Student: The site includes a proline in a loop near the target's tail, offering a rigid ring to pack against. The target is a helix-turn-helix domain protein from Aeoliella mucimassa: MTVPVSRRLLLSREEAAKQLGIGIRTLDAHIKLGNIAHVPMGRLIKLHPQELQRVADEGLPILCPSR

The starting binder is an antibody Fv: VH: QVQLKESGPGLVAPSQSLSITCTVSGFSDDDTFDSWIRQPPGKGLEWLGVIYDARNKDYNSAFLSRLSISKDNSKSQVFLKMNSLQTDDTAIYYCVRLETVEFLVWGAGTTVTVSS VL: DVLMTQTPLSLPVSLGDQASISCRSSQSVVNSYGNNYLEWYLQKPGQSPQLLIYKASNRFSGVPDRFSGSGSGTDFTLKINRVEAEDLGLYYCFQPLKRPATFGGGTKLEIK

This is the structural model for those sequences.
Amino acid sequence: MTVPVSRRLLLSREEAAKQLGIGIRTLDAHIKLGNIAHVPMGRLIKLHPQELQRVADEGLPILCPSR
Amino acid sequence: QVQLKESGPGLVAPSQSLSITCTVSGFSDDDTFDSWIRQPPGKGLEWLGVIYDARNKDYNSAFLSRLSISKDNSKSQVFLKMNSLQTDDTAIYYCVRLETVEFLVWGAGTTVTVSS
Amino acid sequence: DVLMTQTPLSLPVSLGDQASISCRSSQSVVNSYGNNYLEWYLQKPGQSPQLLIYKASNRFSGVPDRFSGSGSGTDFTLKINRVEAEDLGLYYCFQPLKRPATFGGGTKLEIK
């Protein structure tokens, strides 16, 4: 019995924000600042589940202006 | 232009509670991280905690048992409550807003003196 | 908690001097991607603090290029090339990554 590999390879921004317990704009800010890695797929931004695990393990910084 | 103004009690007796309100004026949206930072007289800064919303708060562990941060976006207000004050809680208390990851604004601070 | 140690505590200068302020953290403030989460703030007399440098080396908007930050891991430096009167005040380093977020004790930049 095998689990389909592609079923959970990537998360949407909305799914990732919900799992991390942060707002979608907060997730986008961290992606913009390089605090959270992403996978660009055309106009979409996706996230690996293992990146969410890294964030859970290491935490996220208090945001600083990106300017 | 966004401005922050802290309003607190000034003088508080030991063992009592502190409540400070940070009122945000000007145009601001709700996508904000709001922090409380204090500065004891003649000393450095001390981070107390941060709030995004009710489910996303974080506190300095030294204050965890006696500190509460909340906010009411409908009133453009951020709140700090600290229980069991002692004389070494005397400080200037600042609220700080990071809005839309672009704008960092500090309040002017409010002085709280804890004295019998 | 991460202890942030600044040296010197007081730095007397003449205007036009180069100034250098050290900040050392008791734990690494770098993540597994190599981001150095270290900020520098200036508090001018009678004012609230203002951000100068973020992620160890990036100047915040409007900060003059005479300010530069460097370092990695646990050892960081703020340099001011040709100190001006408006640069006088208290300088703080701050680490926002490791909870609780902590400030250094401050360095007073003052006239000799």

Tutor: All structures and binding changes here are computed, not measured. That proline is P65. Target residues have no prefix, while H: and L: mark the binder's heavy and light chains, each numbered sequentially. Every candidate is compared with the template, the best design so far.

Student: How would H:L104Q change the interaction?

Tutor: It is predicted to weaken it greatly. H:L104, in CDR-H3, rests against P65, and with glutamine no reliable complex emerges. A polar amide probably suits that nonpolar ring poorly.

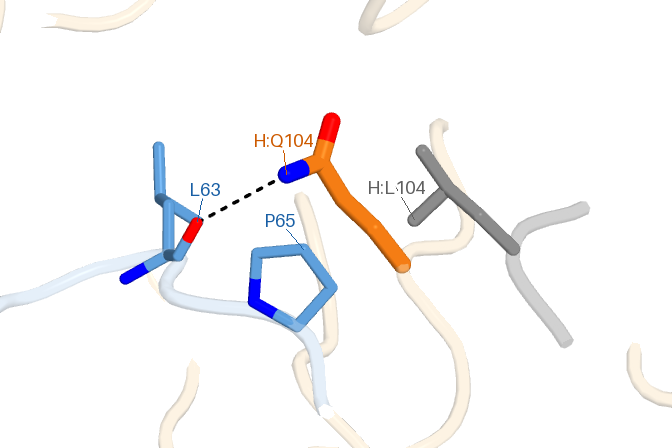
H:L104Q near target L63 and P65, with the old side chain gray, the new one orange and target residues blue. The close-ups each come from a single predicted structure, whose polar contacts are dashed; the discussion ignores those that don't recur across predictions.

Student: Does H:L98N retain, exceed or fall short of the template's binding?

Tutor: It falls far short in the prediction. This CDR-H3 leucine lies against L63 and P65. Asparagine leaves the pose uncertain, plausibly because it is too polar for that greasy patch.

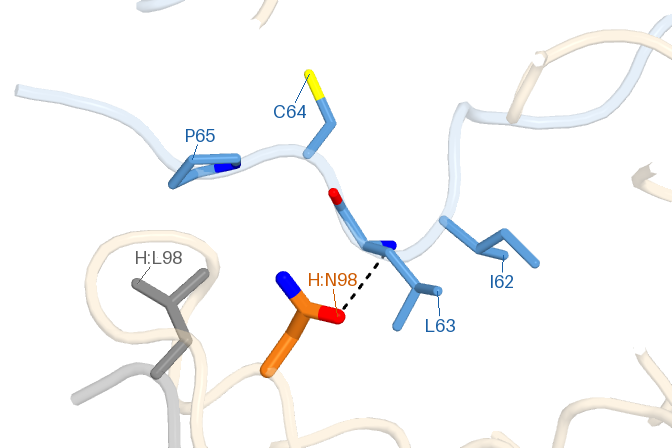
H:L98N beside target I62, L63, C64 and P65.

Student: Is H:D31S with H:F33Y an upgrade?

Tutor: No, a predicted downgrade. In CDR-H1, serine gives up the salt bridge to R25, while tyrosine trades packing on L63 for a hydrogen bond to H30. H:L104 also leaves P65. New contacts from H:Y52 apparently don't compensate.

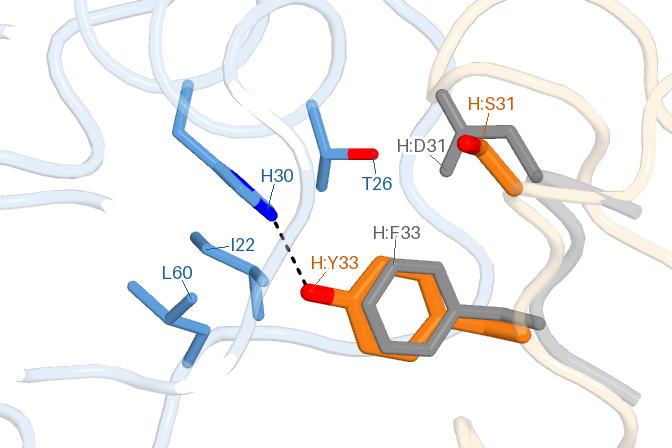
H:D31S and H:F33Y with target I22, T26, H30 and L60, the old binder overlaid on the new pose.

Student: Which way do L:N35K and L:P96I together shift affinity?

Tutor: Downward; predicted affinity drops. Position L:35 only grazes G34 either way. In CDR-L3, isoleucine keeps the backbone hydrogen bond to I62 but packs against C64 instead of P61, and L:L97 loses P61 too.

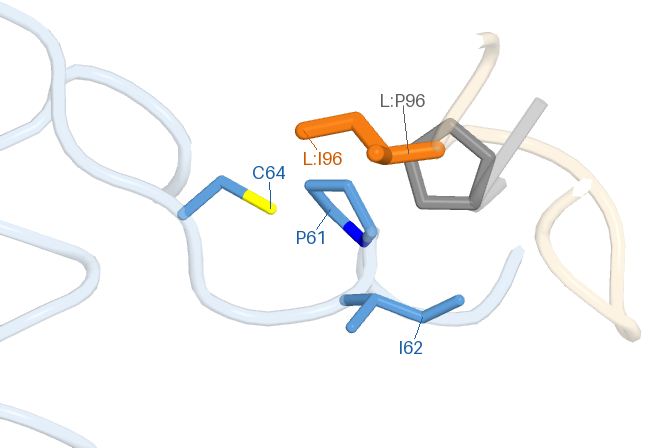
L:P96I with target P61, I62 and C64.

Student: Might H:L104Y make this a weaker binder?

Tutor: Yes, much weaker by prediction, with no dependable pose. Tyrosine is bulkier than leucine and glutamine more polar, so the spot beside P65 seems to want a compact nonpolar group.

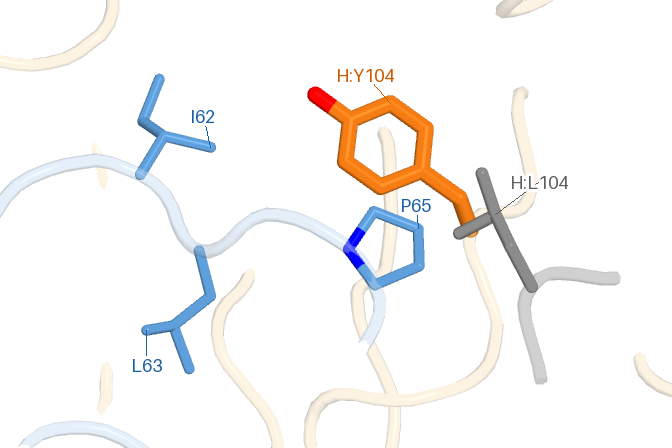
H:L104Y near target I62, L63 and P65.

Student: What would H:E102D with L:Y33V do to the interaction?

Tutor: They are predicted to strengthen it, and this becomes the template. The glutamate in CDR-H3 merely brushes P65, whereas the shorter aspartate hydrogen-bonds to S66 and forms a salt bridge with R67. In CDR-L1, valine gives up tyrosine's contacts with A37 and E51. The aspartate looks helpful, but the pair doesn't isolate it.

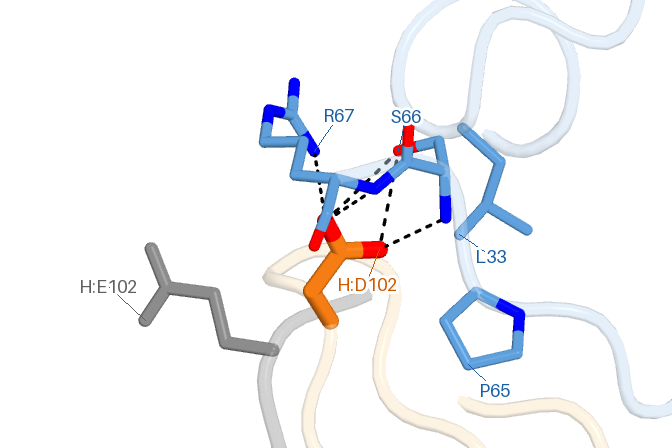
H:E102D with target L33, P65, S66 and R67, the old binder overlaid on the new pose.

Student: Does L:Y37L with L:K55Y match, beat or trail the template?

Tutor: It trails far behind in modelled binding. Leucine still touches P61 and C64, and the new tyrosine adds L33 to lysine's contact with C64. But the pose moves, pulling H:F33 off A29 and H30 and breaking the template's salt bridge between H:D31 and K32.

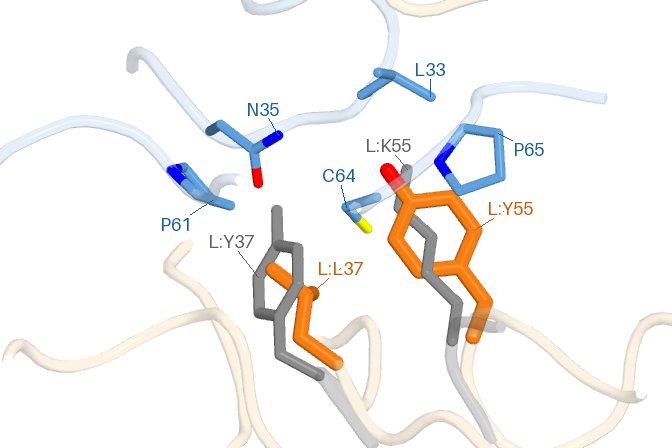
L:Y37L and L:K55Y with target L33, N35, P61, C64 and P65, the old binder overlaid on the new pose.

Student: Is H:L98Q an upgrade?

Tutor: No, a steep predicted downgrade. The leucine now nestles against L33, L63 and C64, and glutamine yields no trustworthy pose. Two amides of different lengths fare alike, which points to polarity as the problem.

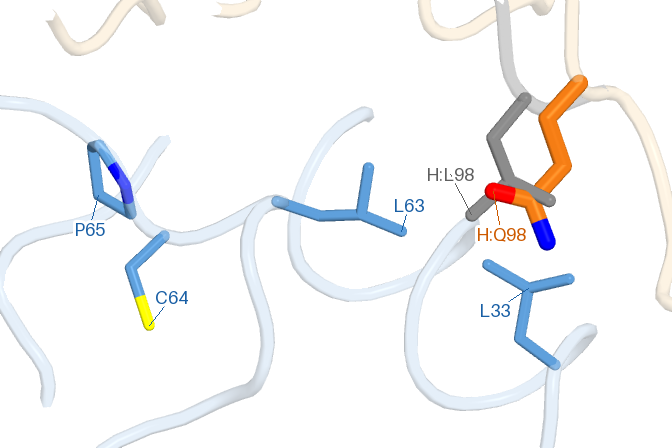
H:L98Q among target L33, L63, C64 and P65.

Student: In which direction do L:V33K and L:Y54F move affinity?

Tutor: Upward, by prediction, so both enter the template. Where valine hardly reaches R54, lysine packs against it and pairs with E51, despite R54's like charge. Framework phenylalanine loses tyrosine's hydrogen bond to the R67 backbone, but keeps its packing on P65 and R67 and adds S66. Either edit could be responsible.

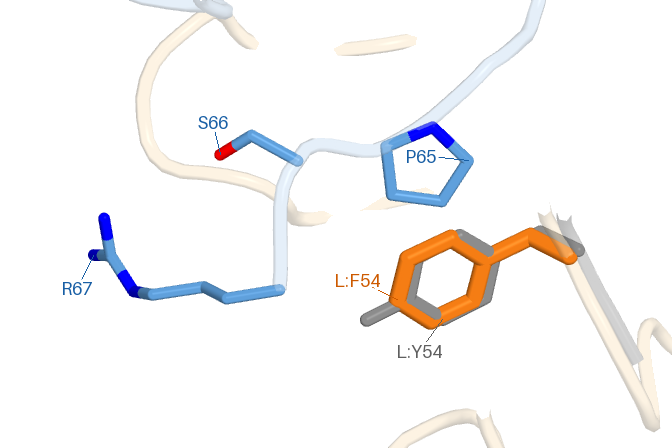
L:Y54F against target P65, S66 and R67.

Student: Would H:F33K with H:Y52N leave a weaker binder?

Tutor: Yes, far weaker in the prediction, with no settled pose. H:F33 covers T26, A29, H30 and L33, while H:Y52, in CDR-H2, lies along R25, T26 and A29. Removing both rings probably strips this helix of much of its cover.

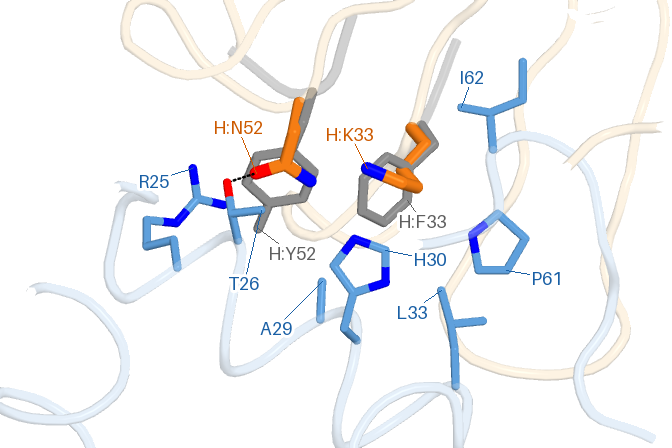
H:F33K and H:Y52N near target R25, T26, A29, H30, L33, P61 and I62.

Student: How would H:S35G with L:S32G change the interaction?

Tutor: Predicted binding hardly changes, so the template stays. Glycine at H:35 loosens contact with L63, though H:V50 now reaches it. Glycine at L:32 loses the hydroxyl's hydrogen bond to E58 but keeps the backbone one, which may suffice.

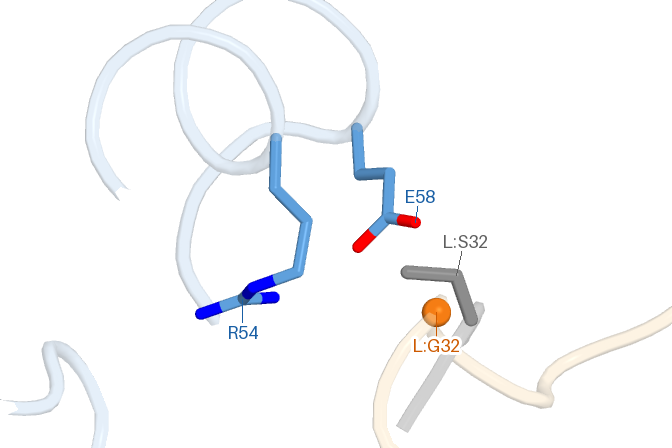
L:S32G beside target R54 and E58.

Student: Does H:D102N retain, exceed or fall short of the template's binding?

Tutor: It is expected to retain it, and the template stands. Asparagine keeps the hydrogen bonds to S66 without the salt bridge to R67, so the charge seems dispensable.

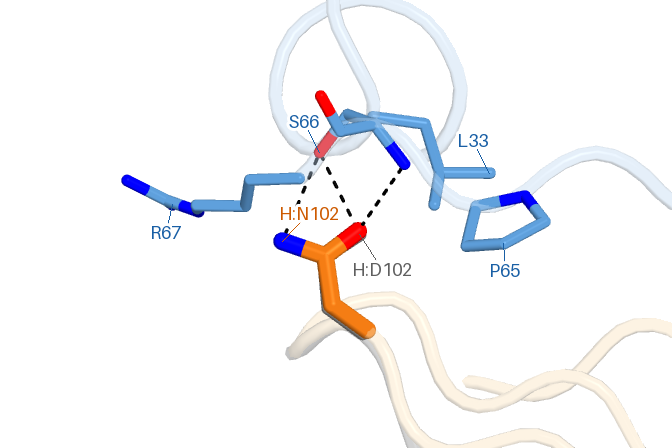
H:D102N with target L33, P65, S66 and R67.

Student: Is L:K33Y an upgrade?

Tutor: No, a predicted sidegrade, so lysine stays. Tyrosine replaces the salt bridge to E51 with a hydrogen bond and still leans on R54. Apparently either long side chain serves.

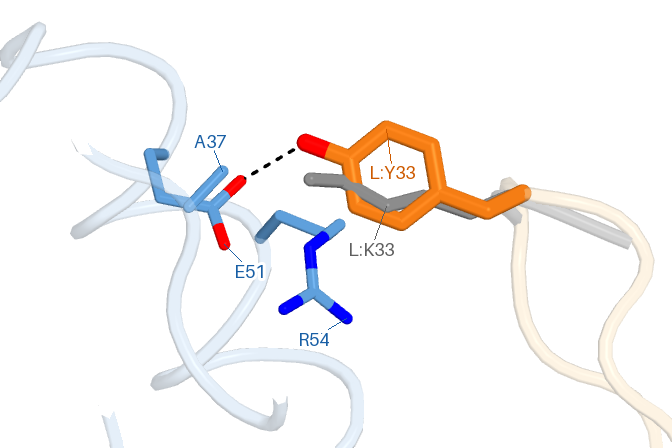
L:K33Y near target A37, E51 and R54.

Student: Which way does H:N56D shift affinity?

Tutor: Upward; computed affinity rises, and the template takes this edit. In CDR-H2, aspartate keeps asparagine's hydrogen bond to T26, adds another to the G23 backbone and packs against I22. A carboxylate plausibly suits the start of this helix, where backbone NH groups often lack partners.

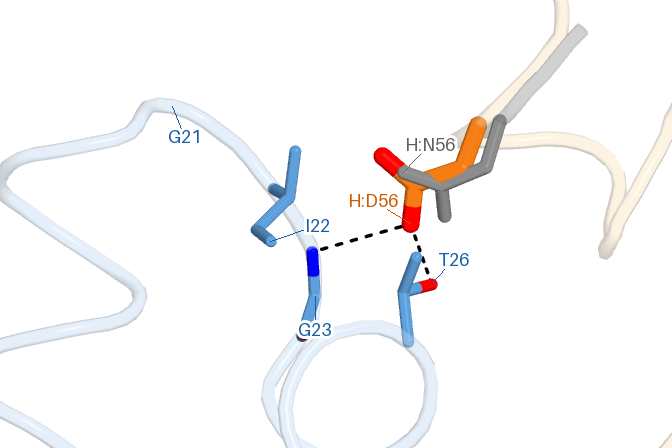
H:N56D with target G21, I22, G23 and T26.

Student: Might H:D102E with L:K33Y make a weaker binder?

Tutor: Not weaker, just about equivalent in the prediction, and the template is unchanged. Glutamate exchanges the hydrogen bonds to S66 for a salt bridge with R67, and tyrosine again hydrogen-bonds to E51. Both look like even trades.

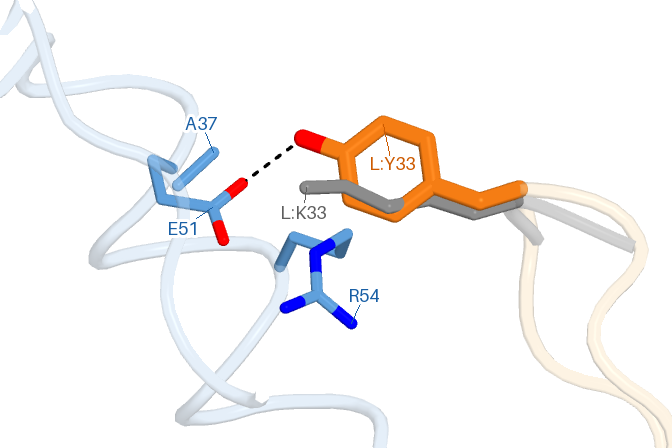
L:K33Y beside target A37, E51 and R54.

Student: What would H:F33Y with L:E39V do to the interaction?

Tutor: They are predicted to weaken it sharply. Tyrosine hydrogen-bonds to H30 but leaves T26 and A29, and H:D56 loses I22 and G23. Position L:39, in CDR-L1, only skims the target before and after. Both candidates with H:F33Y fare worse, which casts suspicion on the hydroxyl, though neither tests it alone.

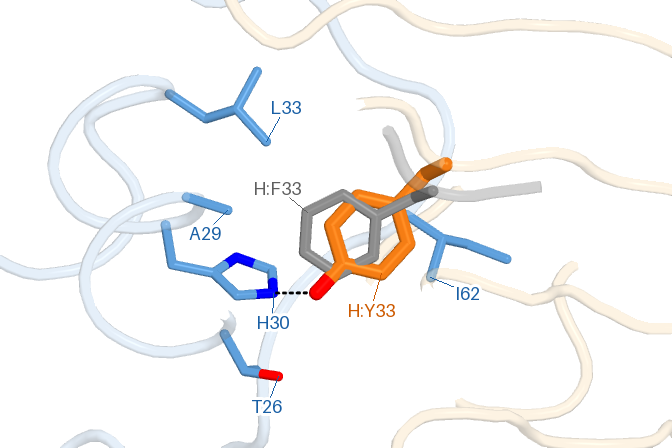
H:F33Y with target T26, A29, H30, L33 and I62.

Student: Does H:D31N with H:D102M match, beat or trail the template?

Tutor: It roughly matches it in predicted binding, so neither edit is kept. Asparagine loses the salt bridge to K32, and methionine gives up P65 and S66 without finding a lasting partner. H:L98 takes over P65 from H:L104. The contacts don't explain why these losses cost so little.

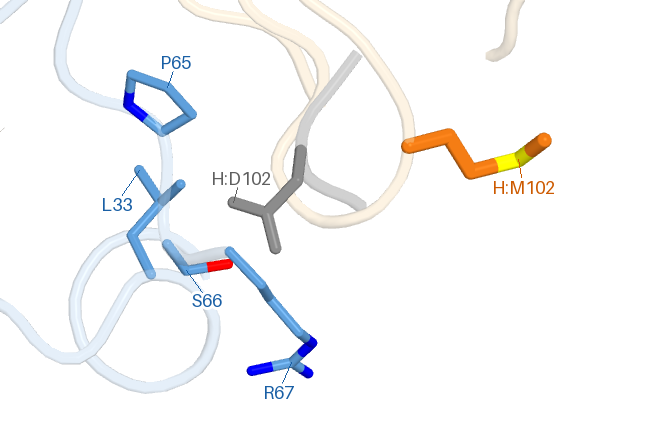
H:D102M near target L33, P65, S66 and R67.

Student: Is L:P96I by itself an upgrade?

Tutor: No, a large predicted downgrade. Isoleucine keeps the backbone bond to I62 and adds packing on P61 and C64, yet the binder shifts and H:F33 slips off T26 and H30. Proline may hold CDR-L3 in a shape that seats the whole Fv.

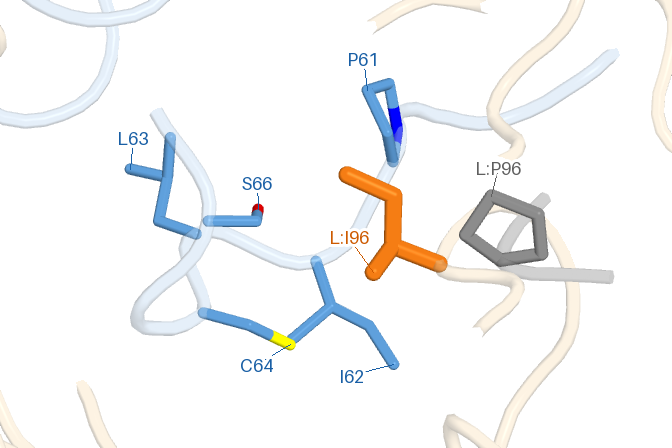
L:P96I with target P61, I62, L63, C64 and S66.

Student: Which design is best overall?

Tutor: The one carrying H:N56D, H:E102D, L:Y33K and L:Y54F, predicted to bind far better than the start, with a confidently modelled interface: VH: QVQLKESGPGLVAPSQSLSITCTVSGFSDDDTFDSWIRQPPGKGLEWLGVIYDARDKDYNSAFLSRLSISKDNSKSQVFLKMNSLQTDDTAIYYCVRLETVDFLVWGAGTTVTVSS VL: DVLMTQTPLSLPVSLGDQASISCRSSQSVVNSKGNNYLEWYLQKPGQSPQLLIFKASNRFSGVPDRFSGSGSGTDFTLKINRVEAEDLGLYYCFQPLKRPATFGGGTKLEIK

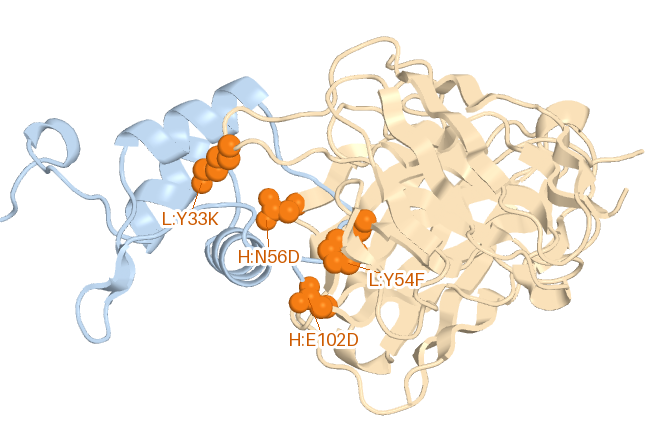
The final complex, target pale blue and binder pale orange, with side chains that differ from the start as orange spheres.

Student: What does this target want from a binder?

Tutor: The predictions favor nonpolar cover for L33 and the loop from P61 to P65, with leucines at H:98 and H:104 and proline at L:96 beside I62. They favor aspartate at H:56, facing G23 and T26. Less certainly, since the edits come in pairs, they favor rings at H:33 and H:52 along the helix from R25 to L33, and phenylalanine at L:54 against P65.

The edges are more forgiving: lysine or tyrosine at L:33 suits E51, and H:102 accepts several side chains near S66 and R67. The predictions argue against amides replacing either leucine, tyrosine at H:104, isoleucine at L:96 and probably tyrosine at H:33, and against gaining a local contact at the cost of the overall pose.